# Side-chain preferences of a minibinder against a PhoU domain-containing protein

The site on this PhoU domain-containing protein mixes nonpolar side chains with acidic and basic ones on a largely helical surface. A binder has to cover the former while accommodating charges that are costly to remove from water.

Target sequence: MNDIDLSEKHDLSIAIMNLVNLEEHLAFTAMKTKKEEYLHVQASIRKMRVRLLKKLVKNTEGELWCISKHLLATTMRLIESSTKYIEKDPKQAKELIEDAYDVYTLFWFLQQDERINKRNS

Starting binder, 70 residues: MSAFDLSPRQYELFYEIMEEFDDALSSGEAAEFLSRLRRRAARVPDPEERRNFQAFVKAMTLAYEEMRRQ

Predicted starting complex, target first:
Amino acid sequence: MNDIDLSEKHDLSIAIMNLVNLEEHLAFTAMKTKKEEYLHVQASIRKMRVRLLKKLVKNTEGELWCISKHLLATTMRLIESSTKYIEKDPKQAKELIEDAYDVYTLFWFLQQDERINKRNS
Amino acid sequence: MSAFDLSPRQYELFYEIMEEFDDALSSGEAAEFLSRLRRRAARVPDPEERRNFQAFVKAMTLAYEEMRRQ
Repeated sequence: MNDIDLSEKHDLSIAIMNLVNLEEHLAFTAMKTKKEEYLHVQASIRKMRVRLLKKLVKNTEGELWCISKHLLATTMRLIESSTKYIEKDPKQAKELIEDAYDVYTLFWFLQQDERINKRNS
Repeated sequence: MSAFDLSPRQYELFYEIMEEFDDALSSGEAAEFLSRLRRRAARVPDPEERRNFQAFVKAMTLAYEEMRRQ
């Protein structure tokens, strides 16, 4: 039986990545079609994504809250980019996947509450 | 290349760096901060610590560049 807490956090981060991607797609679609209803859907998706991201993000003050969304978006884009290189440049594909893992790790690093010797110990 | 494998000392250091990055983002100085940080990471003597520090800085830089695209 999988650890529901760890599996749930991973699944949630993937869902957030997909929601951020959908928000960007809806904005682009609204621009192309000039249909306001796409922006209303986008606003609803953004509200959901913000609520879900807050379940993962511990510090919501400052600019690090803003960058957290971008860390997950960058992870997804790097993974997608790597698939385009798998056949023609496998070394490049591997480097992109490694970068994706580092960015994803940075996202979780930011969410840790524990600090070792925060006050110059 | 793997995710960060940090000693307790490096965890504290990286947390302090992220707090400074937050300040640099707020003041519009993030690009200069990252440039200085990249040079600092390159000067770390221990190869394993240097690799982890450089990976950390690269991840920060990629996220910053993505944020600027928007």

All structures here are predicted, and every outcome comes from computed assessment of the interface, not from measurement.

Initially, binder helix 1 runs from target F109 and R115 to E63 and L64, while helix 3 crosses target D99, V103, L106 and H70. Each trial mutates the incumbent, the best design so far.

## Trial 1: P to N at position 8, F to Y at position 21

The variant with N8 and Y21 scores below the starting design and is dropped. In helix 1, P8 has no steady contact and F21 rests against target I67. The variant cannot be placed reliably, so neither mutation can be singled out.

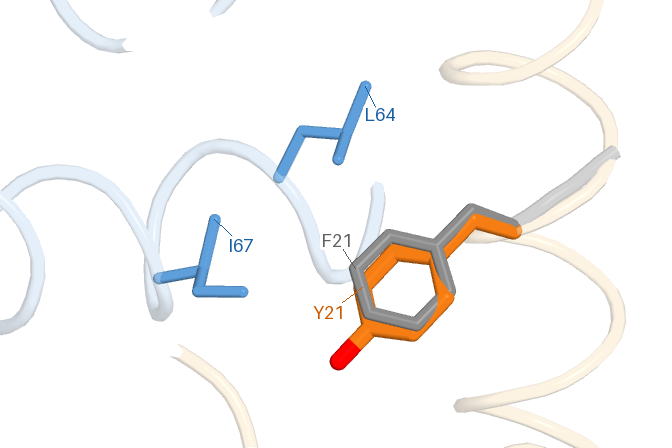
F to Y at position 21 near target L64 and I67, overlaid on the earlier pose, with the old side chain gray, the new orange and target residues blue. The close-ups each come from a single predicted structure, whose polar contacts are dashed; the discussion ignores those that don't recur across predictions.

## Trial 2: A to Y at position 55, M to W at position 60

Introducing Y55 and W60 also scores below the incumbent. In helix 3, A55 grazes target D102 and M60 lies on L106. Two large rings may crowd this face, but no dependable complex is available to show it.

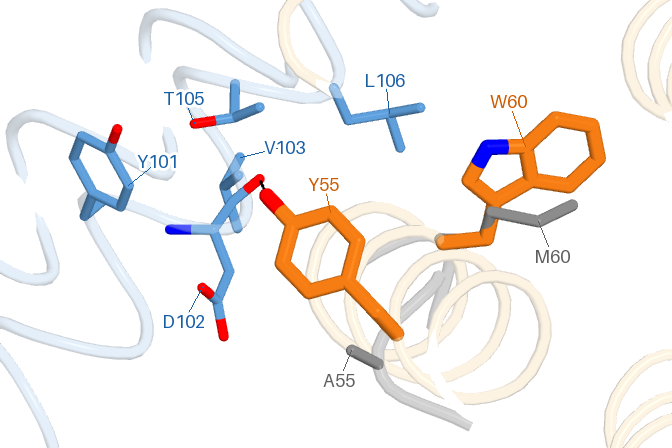
A to Y at position 55 and M to W at position 60, near target D102 and L106.

## Trial 3: Q to K at position 70

With K70, the design scores about level with the incumbent, which stays. The terminal Q70 hydrogen-bonds to target E24 and touches H70. Lysine forms a salt bridge with E24 but approaches target R77, so attraction and repulsion may cancel.

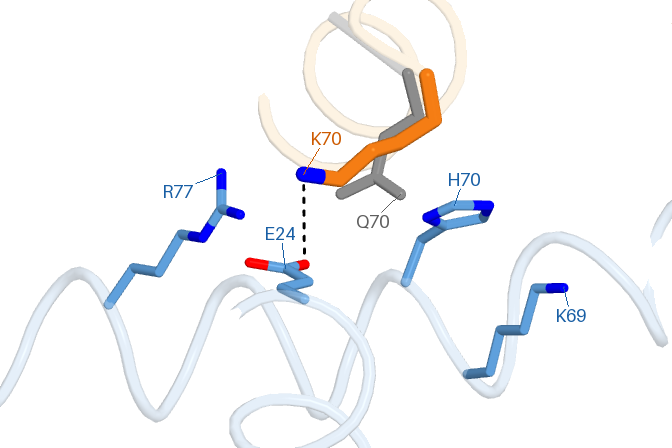
Q to K at position 70, with target E24, H70 and R77.

## Trial 4: F to Y at position 14

Y14 leaves the score essentially unchanged and is not kept. Either ring reaches from helix 1 to target F109, and the hydroxyl appears to add little.

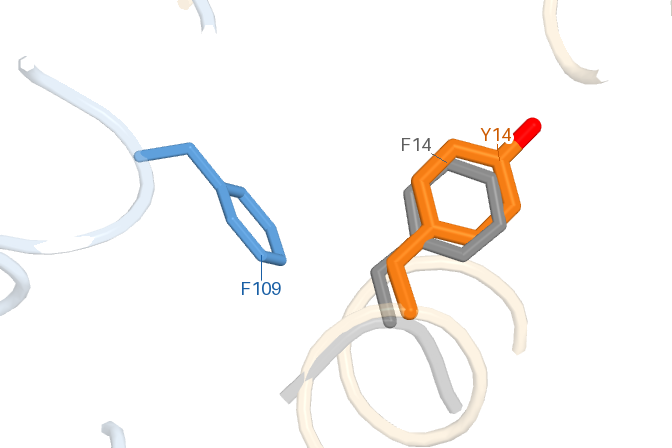
F to Y at position 14, beside target F109.

## Trial 5: Y to V at position 15, E to L at position 19

Together, V15 and L19 score far above the incumbent and are carried forward. In helix 1, Y15 contacts target F109 and R115, while E19 only brushes R115. The smaller V15 sits against target D113, R115 and I116, and L19 also reaches I116. Binder M18 joins them on I116, and binder Y11 gains a hydrogen bond to target D113. Nonpolar packing around I116 plausibly explains the gain, though the credit cannot be divided between the mutations.

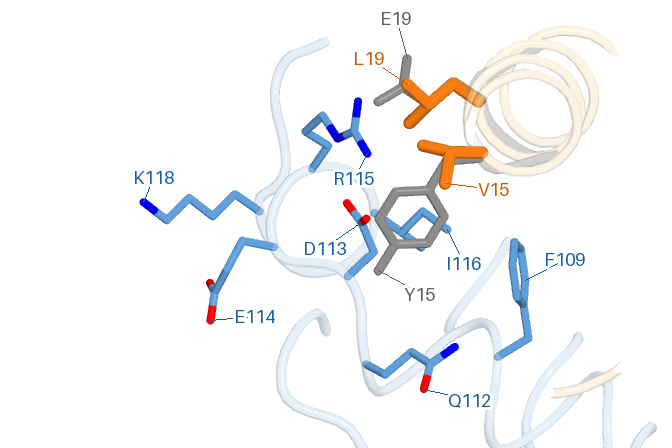
Y to V at position 15 and E to L at position 19, with target D113, R115 and I116.

## Trial 6: D to L at position 22

The L22 variant scores above the incumbent and replaces it. D22, in helix 1, hydrogen-bonds to the backbone of target E63 and touches L64. Leucine gives up that bond and packs against E63. Removing a negative charge beside this glutamate may outweigh the lost bond.

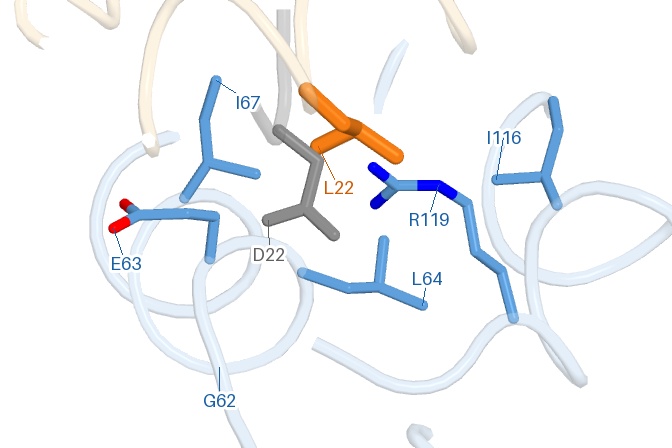
D to L at position 22, near target E63, L64 and R119.

## Trial 7: D to E at position 23

E23 makes no clear difference, so D23 remains. The aspartate in helix 1 forms a salt bridge with target R119, whereas glutamate finds no lasting partner. That bridge seems to contribute little.

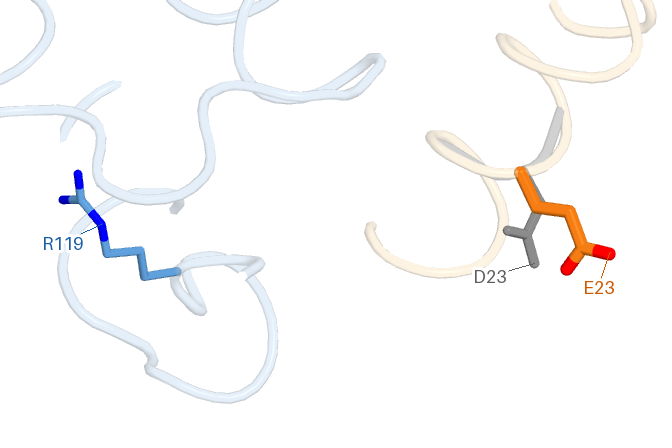
D to E at position 23, beside target R119.

## Trial 8: V to M at position 15

M15 scores on a par with the incumbent and is not adopted. Methionine retains valine's current contacts with target F109, D113 and R115 but misses I116, and neighbouring contacts shift. A longer nonpolar side chain appears tolerable here.

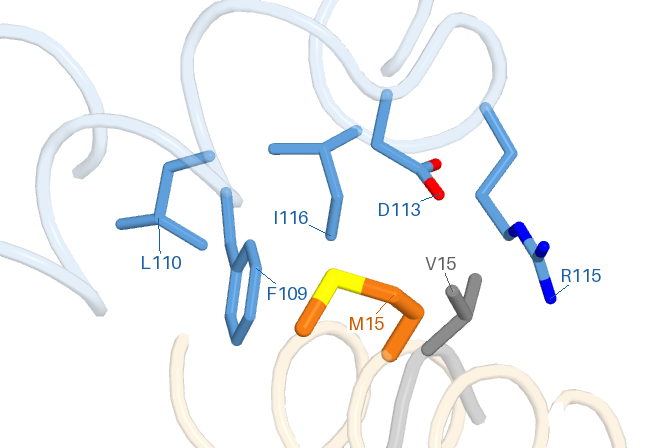
V to M at position 15, with target F109, D113, R115 and I116.

## Trial 9: E to H at position 66

Placing histidine at 66 scores above the incumbent, and the mutation is retained. E66, in helix 3, touches target H70 and pairs with R77, but lies near the acidic E24. Histidine instead hydrogen-bonds to H70. Relief of repulsion and the new bond may outweigh losing both that salt bridge and one between binder R69 and target E24.

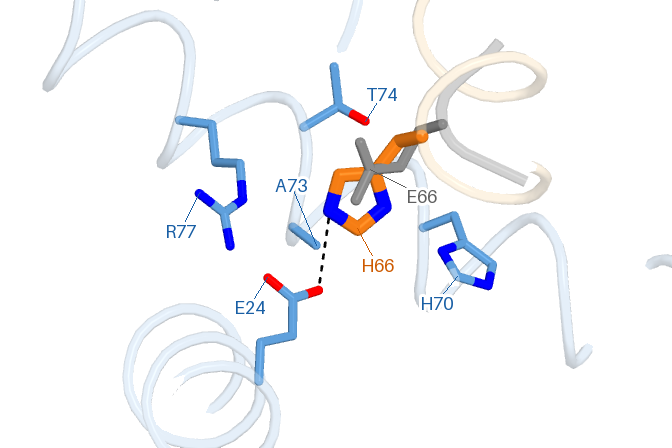
E to H at position 66, among target E24, H70 and R77.

## Trial 10: Y to V at position 11, V to Q at position 15

The combination of V11 and Q15 scores below the incumbent and is discarded. Binder Y11 lies on target F109 and hydrogen-bonds to D113, whereas valine hardly reaches F109. Binder positions 15 and 18 both lose target I116. Either mutation could be responsible.

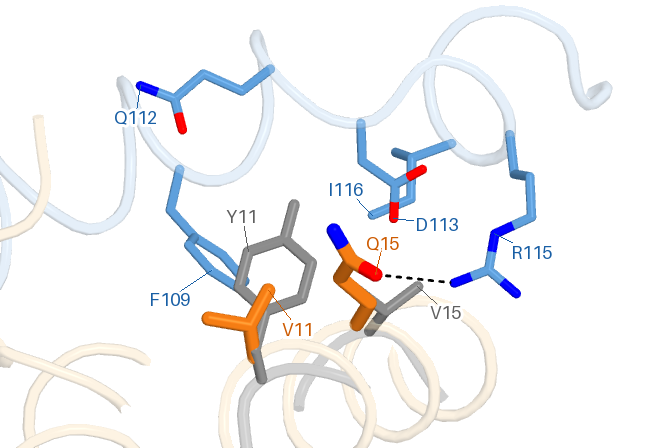
Y to V at position 11 and V to Q at position 15, near target F109, D113 and I116.

## Trial 11: V to Q at position 15

Q15 alone also scores below the incumbent, so valine stays. Glutamine gains a hydrogen bond to target R115 but loses I116, as does binder M18. The links from binder Y11 to target D113 and binder E12 to target R115 also disappear. Since methionine misses I116 without penalty, the cost more likely reflects glutamine's polarity and its disturbance of neighbours.

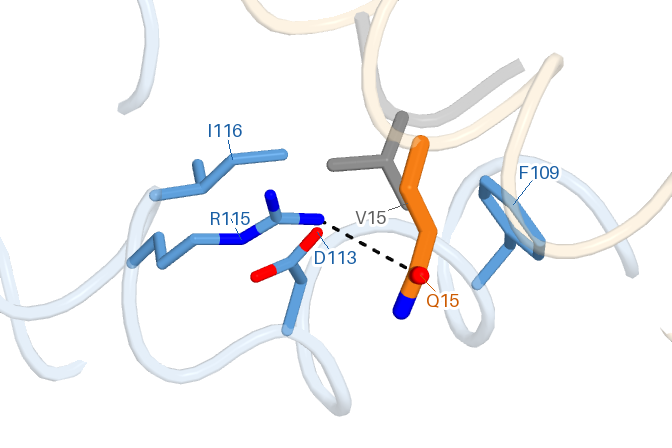
V to Q at position 15, with target D113, R115 and I116.

## Trial 12: A to K at position 59

K59 scores far below the incumbent. The methyl group of A59, in helix 3, nestles among target D102, V103 and L106. Lysine yields no reliable binding arrangement, probably because it is too large, despite the acidic residue nearby.

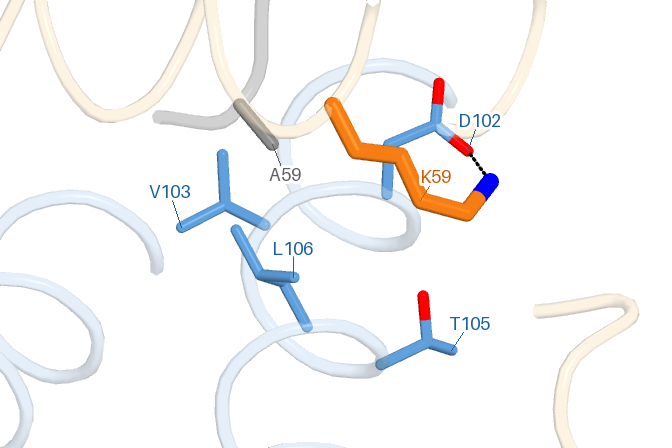
A to K at position 59, near target D102, V103 and L106.

## Trial 13: L to N at position 25, A to N at position 59

With asparagine at both 25 and 59, the score falls far below the incumbent's. Binder L25, in helix 1, touches target E63, and A59 sits against V103 and L106. The variant's placement is uncertain. Crowding at 59 would fit the lysine result, but position 25 may contribute.

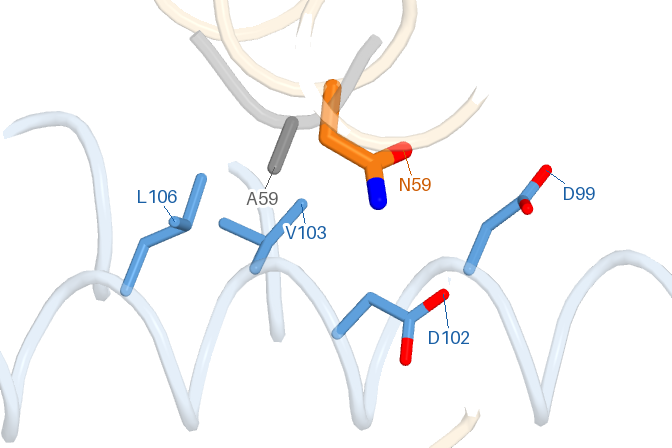
A to N at position 59, near target D102, V103 and L106.

## Trial 14: M to Q at position 1, L to I at position 62

Q1 with I62 roughly ties the incumbent, and neither is kept. The terminal M1 touches target T105, L106 and F109, which glutamine does not hold. In helix 3, I62 adds target T74 and L78 to leucine's contacts with D99 and V103. The effects may offset each other, or both may be small.

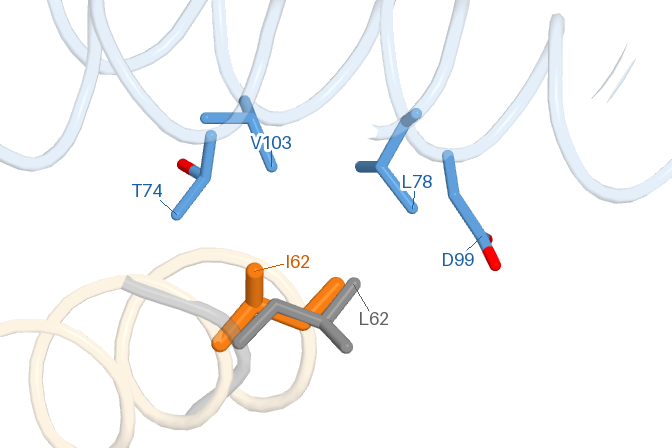
L to I at position 62, with target T74, L78, D99 and V103.

## Trial 15: A to Y at position 59, H to N at position 66

The design carrying Y59 and N66 scores far below the incumbent. N66 preserves the hydrogen bond to target H70. Y59 hydrogen-bonds to target D99 and D102 but loses L106, while binder L62 loses D99 and V103. Bulk at 59 is the likelier cause, although tyrosine is not tested alone.

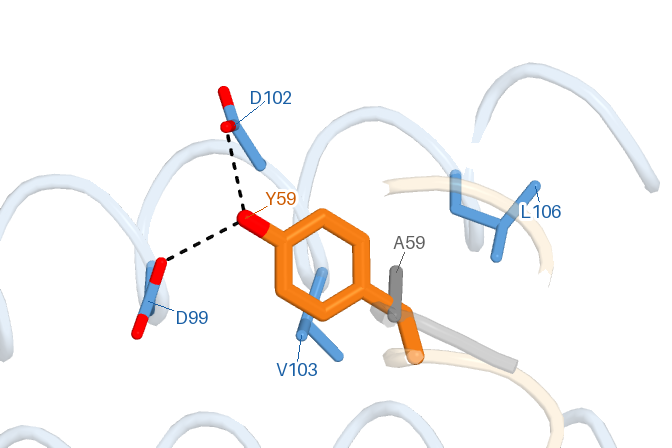
A to Y at position 59, among target D99, D102, V103 and L106.

## Trial 16: L to Y at position 62

Y62 scores about the same as the incumbent, leaving leucine in place. Tyrosine keeps target D99 and V103, adds T74 and L78, and hydrogen-bonds to D99. The contacts do not explain the lack of gain.

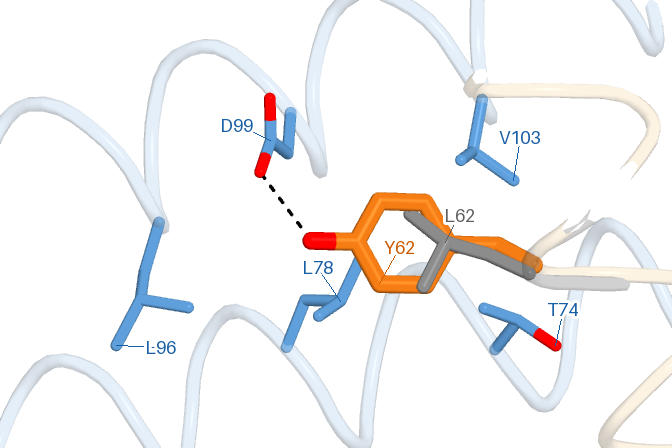
L to Y at position 62, with target T74, L78, D99 and V103.

## Trial 17: Y to P at position 11

Proline at 11 scores far below the incumbent. It loses tyrosine's hydrogen bond to target D113 and scarcely meets F109. Valine shows similar losses in trial 10 with a smaller penalty, suggesting that proline, which lacks a backbone NH, also disturbs helix 1.

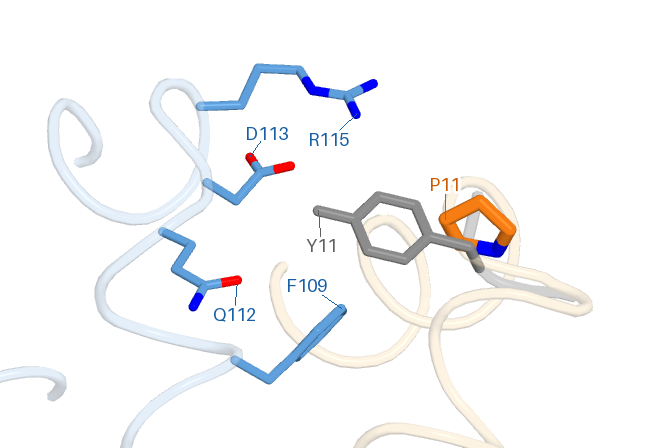
Y to P at position 11, near target F109 and D113.

## The resulting design and what the target favors

The best design comes from trial 9 and carries V15, L19, L22 and H66. It scores far above the start, with a confidently predicted interface.

Final sequence: MSAFDLSPRQYELFVEIMLEFLDALSSGEAAEFLSRLRRRAARVPDPEERRNFQAFVKAMTLAYEHMRRQ

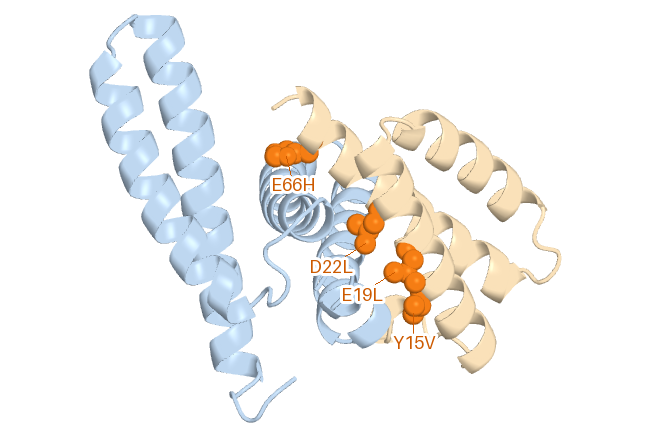
The final complex, with the target pale blue, the binder pale orange and side chains that differ from the start as orange spheres.

On binder helix 1, the predictions favor nonpolar residues at 15, 18 and 19 around target I116, with valine or methionine at 15. They also favor Y11 spanning target F109 and D113, and leucine over aspartate at 22 beside target E63. On helix 3, they favor alanine at 59 against target D102, V103 and L106, and histidine over glutamate at 66 near target H70 and E24.

Binder positions 14, 23, 62 and 70 tolerate the substitutions tried. For predicted binding, the changes to avoid are larger side chains at 59, glutamine at 15 and proline at 11, along with the paired mutations at 8 and 21 and at 55 and 60. An added hydrogen bond or salt bridge does not by itself promise a better design.